Shaping a minibinder for a CdiI immunity protein

The starting design is a 72-residue minibinder that lays its first helix against the target, a CdiI immunity protein domain-containing protein from Acidobacteriota. All structures and binding outcomes here come from computation, and none has been measured.

Target sequence: MLKRRAAVKKRYGRFFDQVSEILFRNDPIGINFEDNTDEYEPEVETILPRLSECNSHEDVLLVVHEEFRKWFNGDAGPRTNYTRISQEIWDAWQRSELKSKTWQ

Starting binder sequence: PNFAAYASGSMSEREVRRGFALARRSFSLLAFEGELTEETIERQAAEVAERYGLPRELVEELRRDFLEAARQ

The predicted pose of the binder on its target:
């Protein structure tokens, strides 16, 4: 898991931190304590590799909710709790130009 | 679980809910790493009970869930 996280951070660069900030700010599980902005990095690690499969905000919503269900099960709550999060991630993904790059 | 039932003067419903979610994620991490065994589950249960001050009943729920998962 830690080795995988480092690889994902290297591949996605600043985008990793952008998504981490989106998750921290929205705090969908209610686990933030103070300004611990890295709280959701495990979830970012499993979400980012799946974004290349996404062609819409709705695809991102499904991916995000599925990954949160894997980490938190029922505590993740309903998919509708992730609408704003998924829109923000989708917008950031489109701006990142990672979507248009061909990587190995 | 009914988190309001576990709230007290020392732990609010929000604090109980937060601790339970963090505890579950810590067990899920063991599973993701292929380290989910009876021994690691028992050790993790003791750790989350102490770290988050969780009611014994909630810790037992997580323990049972992950013991069942580990046996499959």

At one end of the interface, binder Arg18 and Leu22 meet the target loop around Ile31. In the middle, binder Arg24 forms a salt bridge with target Asp75, and Arg25 does so with target Glu39 and Glu43. Further along, binder Ser28, Leu29 and Phe32 gather around target Trp71. Every substitution is in the binder, and each mutant is built on and compared with the baseline, the best design so far.

What happens on changing arginine 18 to glutamine? The mutant is a poorer predicted binder. Glutamine still touches target Phe33, but its backbone hydrogen bond shifts from target Ile31 to Gly30. It also stops resting against Ile31, which may account for the loss.

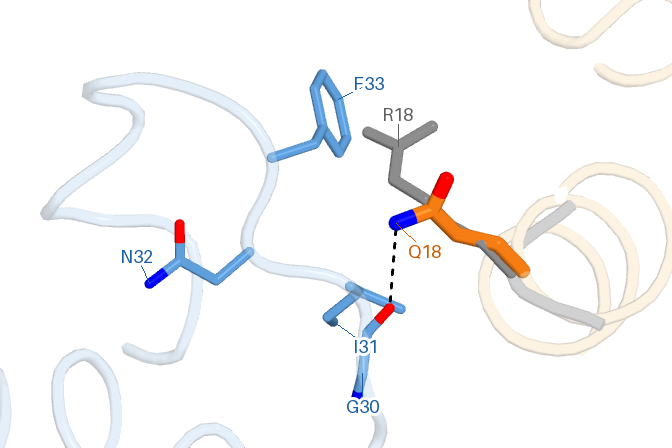
Arginine 18 to glutamine beside target Gly30, Ile31 and Phe33, with the old side chain gray, the new one orange and target residues blue. In every panel, a dashed line is a polar contact in that particular model; the description keeps to bonds found in a majority of the models.

What about arginine 18 to histidine, phenylalanine 32 to histidine and glutamate 33 to isoleucine? Predicted binding is far poorer, and the mutant cannot be placed reliably. Contacts with target Ile31 and Trp71, at opposite ends of the interface, are at stake together, so no single substitution can be blamed.

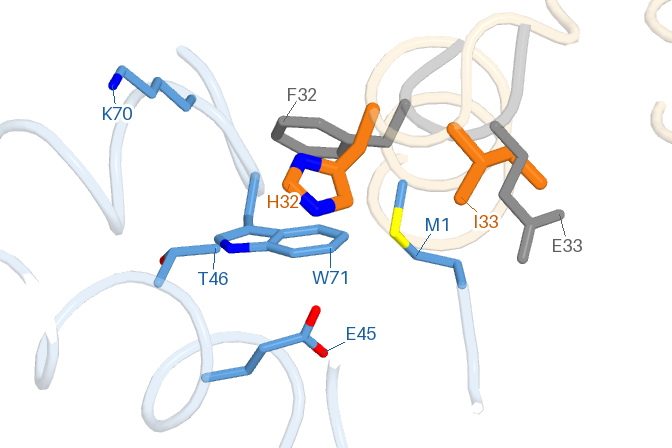
Phenylalanine 32 to histidine and glutamate 33 to isoleucine near target Met1, Lys70 and Trp71.

How do arginine 14 to glutamine, leucine 22 to methionine and phenylalanine 32 to tyrosine fare? Predicted binding is about unchanged, and the baseline stays. Methionine keeps leucine's contact with target Ile31, and tyrosine's hydroxyl allows hydrogen bonds to target Arg4 and Glu45. However, position 32 leaves target Lys70, position 14 loses its faint contacts, and binder Arg18 loses its backbone hydrogen bond. Gains and losses may cancel.

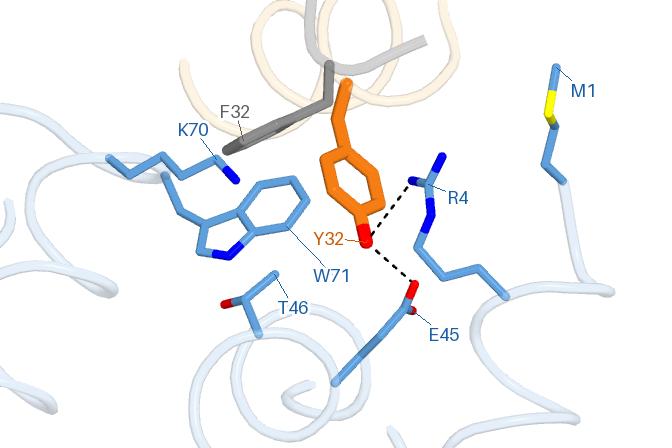
Phenylalanine 32 to tyrosine among target Arg4, Glu45, Thr46 and Trp71.

What follows from phenylalanine 20 to tryptophan, alanine 21 to lysine and arginine 25 to valine? This is a much poorer predicted binder, with no dependable placement. Valine cannot replace arginine's salt bridges to target Glu39 and Glu43, a plausible cause, though the other substitutions may contribute.

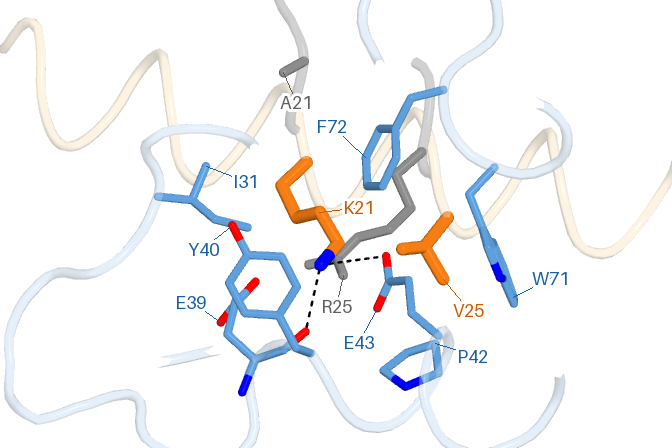
Arginine 25 to valine and alanine 21 to lysine near target Glu39, Glu43 and Phe72.

What do glycine 9 to proline, alanine 21 to glutamine and alanine 49 to lysine do? They give a better predicted binder, which becomes the baseline. Alanine 21 lay against target Phe72, whereas the longer glutamine also reaches target Ile29 and hydrogen-bonds to Asp75. Positions 9 and 49 make no lasting target contact, so Gln21 is the likeliest contributor, although it is not tested alone.

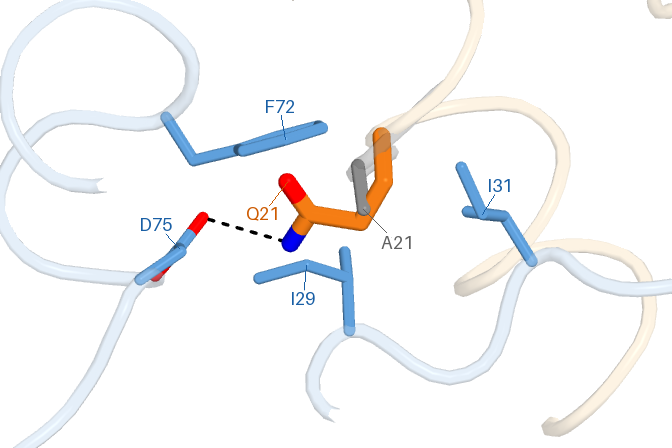
Alanine 21 to glutamine beside target Ile29, Phe72 and Asp75.

How does the design respond to arginine 18 to glutamine, arginine 24 to glutamine and alanine 69 to arginine? It is a better predicted binder, and all three carry forward. Gln24 keeps its hold on target Phe72 and trades the Asp75 salt bridge for hydrogen bonds to Asn73 and Asp75. Arg69, on the third helix, now grazes target Lys70 and Asn73. Gln18, unfavorable alone earlier, here stays against target Ile31 and bonds to the Asn32 backbone. Its effect may depend on context, or its partners may outweigh it.

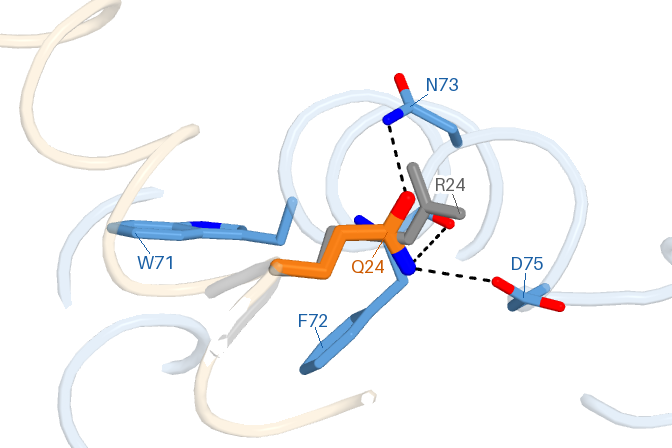
Arginine 24 to glutamine beside target Phe72, Asn73 and Asp75.

What comes of glutamine 24 to histidine, leucine 29 to tyrosine and glutamate 33 to phenylalanine? The result is a far poorer predicted binder. The rings at 29 and 33 add contacts, including target Pro42 and Arg4 respectively, but His24 loses glutamine's hydrogen bonds and binder Gln18 loses its bond to target Asn32. Extra aromatic contact does not ensure a better fit.

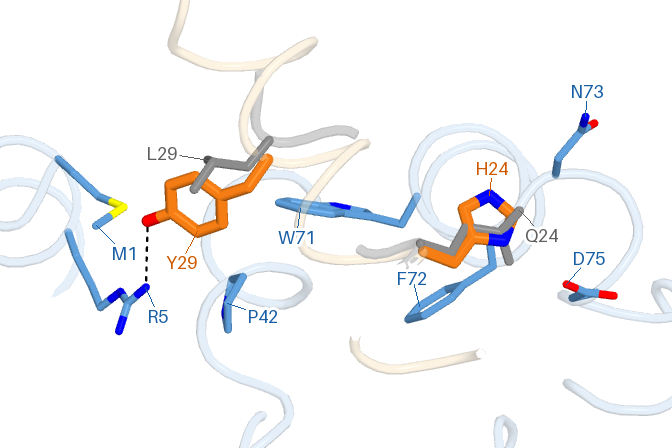
Glutamine 24 to histidine and leucine 29 to tyrosine near target Pro42, Trp71 and Phe72.

And arginine 69 to serine? Predicted binding is much poorer. Serine loses arginine's light touch on target Lys70 and Asn73. Elsewhere, binder Gln21 slips off target Ile31 and Asp75 while Gln18 and Leu22 meet target Phe33. This suggests a shifted helix, but the contacts do not readily explain so large a drop.

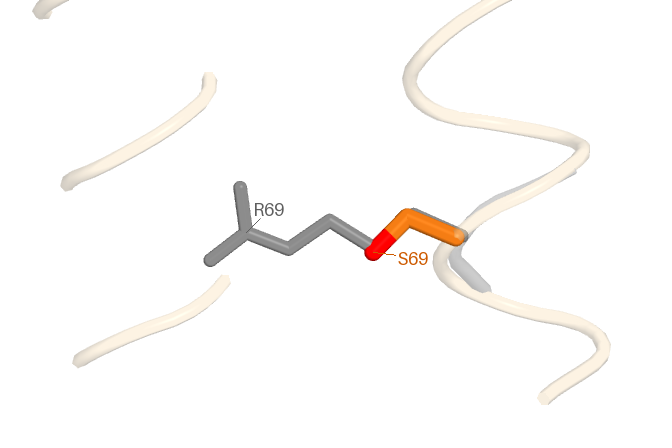
Arginine 69 to serine, with the old binder overlaid on the new pose and no target residue near enough to draw.

What is the effect of leucine 29 to proline? It makes a far poorer predicted binder, with no trustworthy pose. Leucine lay against target Trp71. Proline lacks the backbone hydrogen that a helix needs, so it probably distorts the main binding helix.

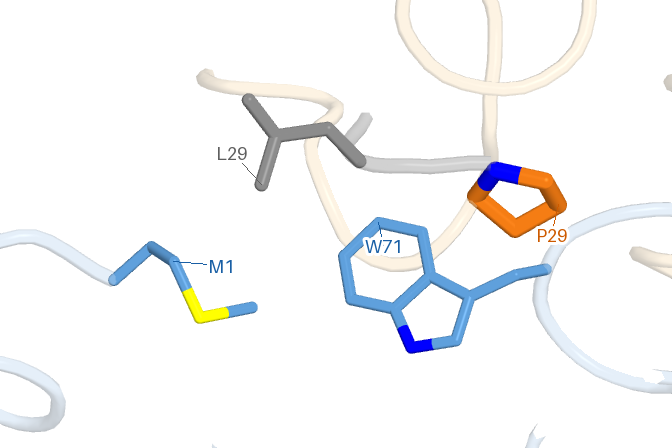
Leucine 29 to proline, overlaid on the earlier pose near target Met1 and Trp71.

Where does phenylalanine 32 to isoleucine lead? To a better predicted binder and a new baseline. Phenylalanine touched target Thr46, Lys70 and Trp71, while isoleucine keeps only Trp71, and binder Gln18 gains a hydrogen bond to the target Gly30 backbone. The more compact side chain may let the helix settle better, though the contacts alone do not show why.

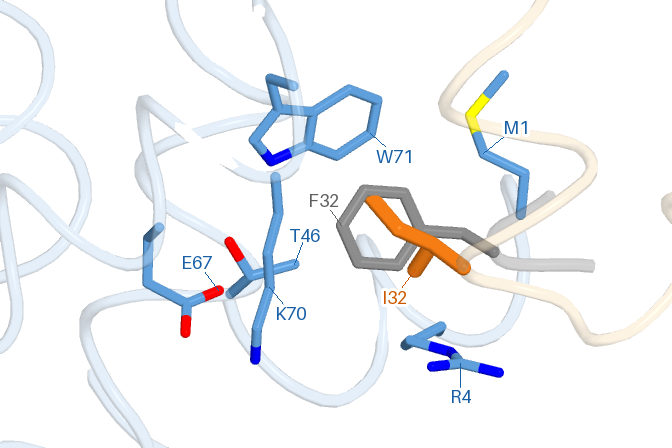
Phenylalanine 32 to isoleucine beside target Thr46, Lys70 and Trp71.

What about arginine 17 to tyrosine, glutamine 18 to isoleucine and glutamine 24 to asparagine? This mutant is a much poorer predicted binder, and its position is uncertain. The original residues hydrogen-bonded to the target backbone at Ile29, Gly30 and Phe72, respectively. Isoleucine's side chain cannot do this and asparagine has less reach, but their effects cannot be separated from tyrosine's.

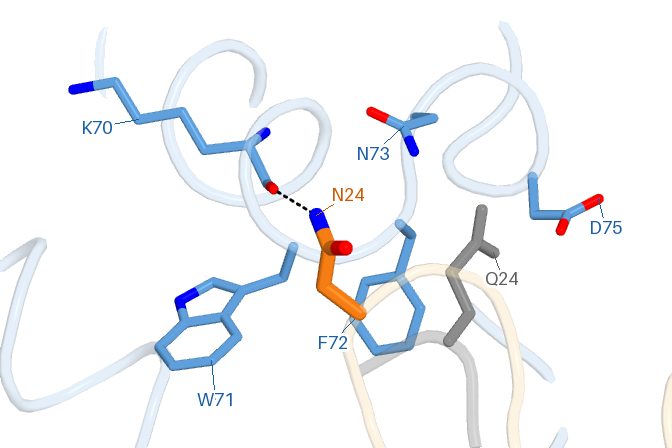
Glutamine 24 to asparagine near target Phe72, Asn73 and Asp75.

How does arginine 69 to tryptophan fare? It is a far poorer predicted binder, lacking a credible pose. Arginine only brushed target Asn73, so contacts explain little. Since serine also does badly, this polar edge may favor a long, flexible, charged side chain.

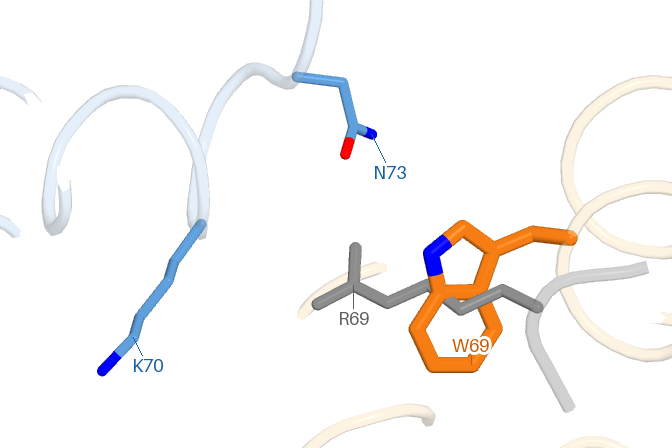
Arginine 69 to tryptophan near target Lys70 and Asn73.

What does glutamine 24 to phenylalanine do? Predicted binding becomes far poorer. The ring lies against target Trp71, Phe72 and Asn73 but cannot make glutamine's hydrogen bonds. Binder Gln21 and Ser28 also lose bonds, to target Asp75 and Lys70 respectively, and Arg25 leaves target Pro42, suggesting that the ring unsettles its neighbors.

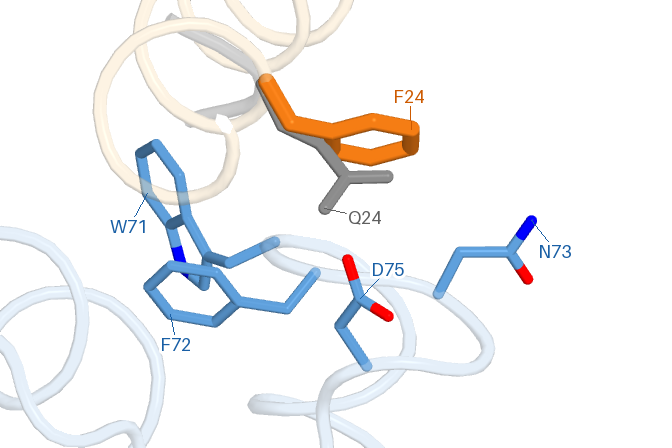
Glutamine 24 to phenylalanine among target Trp71, Phe72, Asn73 and Asp75.

What happens with glutamine 24 to tyrosine, arginine 25 to lysine and phenylalanine 66 to histidine? Together they make a much poorer predicted binder. Lysine keeps the salt bridges but leaves target Pro42, and His66 loses a faint contact with target Asn73. Tyrosine bonds to Asn73 but not to target Phe72 or Asp75. A ring at 24 is again suspect, though not isolated here.

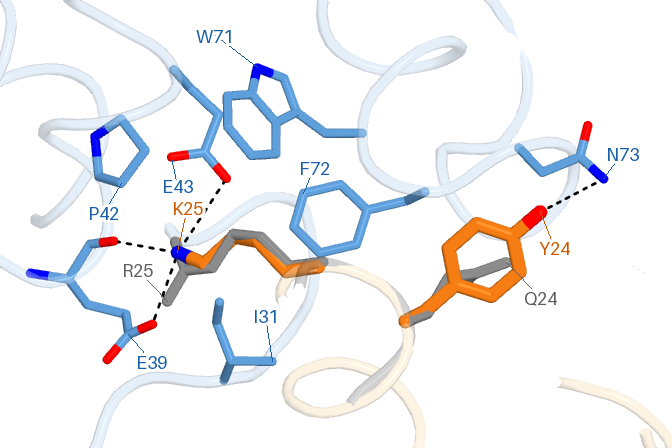
Arginine 25 to lysine and glutamine 24 to tyrosine near target Glu39, Glu43, Phe72 and Asn73.

And glutamine 24 to leucine? It is a comparable predicted binder, so glutamine stays. Leucine sits against target Phe72 and Asp75 without hydrogen bonds. Those bonds therefore seem dispensable, and shape may better explain the trouble with rings here.

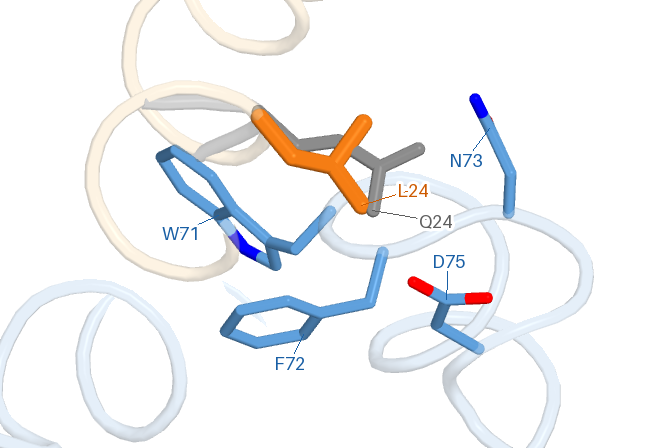
Glutamine 24 to leucine beside target Phe72 and Asp75.

What results from leucine 29 to arginine? A better predicted binder, which takes over as the baseline. Arginine's long stem preserves contact with target Met1 and Trp71, while its tip adds a salt bridge to target Glu45. That appears to outweigh the nearby positive charge of target Arg5.

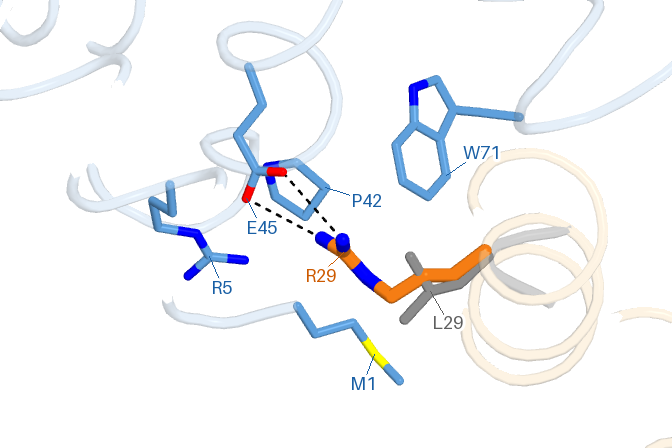
Leucine 29 to arginine among target Met1, Arg5, Glu45 and Trp71.

How does isoleucine 32 to valine turn out? The mutant is a far poorer predicted binder. Valine, one carbon smaller, still touches target Trp71 but loses Lys70, which isoleucine reaches in this baseline. It may underfill the site, although that is a small change for so large an effect.

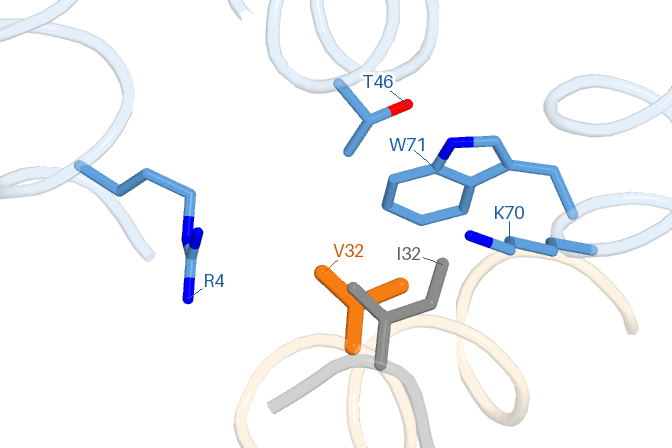
Isoleucine 32 to valine beside target Lys70 and Trp71.

The best design overall is the mutant that introduces Arg29. It also carries Pro9, Gln18, Gln21, Gln24, Ile32, Lys49 and Arg69, and is a far better predicted binder than the start, with a confidently modelled interface.

Final binder sequence: PNFAAYASPSMSEREVRQGFQLAQRSFSRLAIEGELTEETIERQAAEVKERYGLPRELVEELRRDFLERARQ

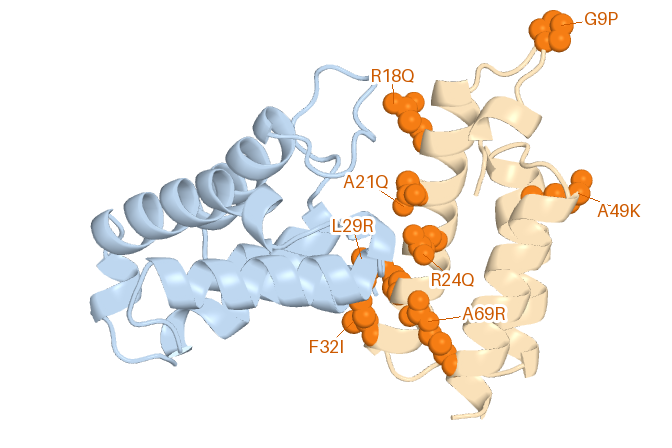
The final complex, with the target pale blue, the binder pale orange and side chains that differ from the start as orange spheres.

The predictions favor an unbroken helix that covers target Trp71 and Phe72 and hydrogen-bonds to the surrounding backbone and side chains. On the binder, they favor arginines at 25 and 29, whose stems cover Trp71 while their tips pair with target Glu39, Glu43 and Glu45. Position 32 does best with isoleucine, ahead of both larger phenylalanine and smaller valine. Glutamine suits 21, and glutamine or leucine suits 24, both beside target Asp75. Polar side chains at 17 and 18 engage the backbone of the target's Ile29 to Ile31 loop, with a hydrophobic residue at 22 against Ile31, and arginine is preferred at 69 near target Asn73. The predictions argue against proline at 29, aromatic rings at 24, serine or tryptophan at 69 and, less directly, removing the charge at 25.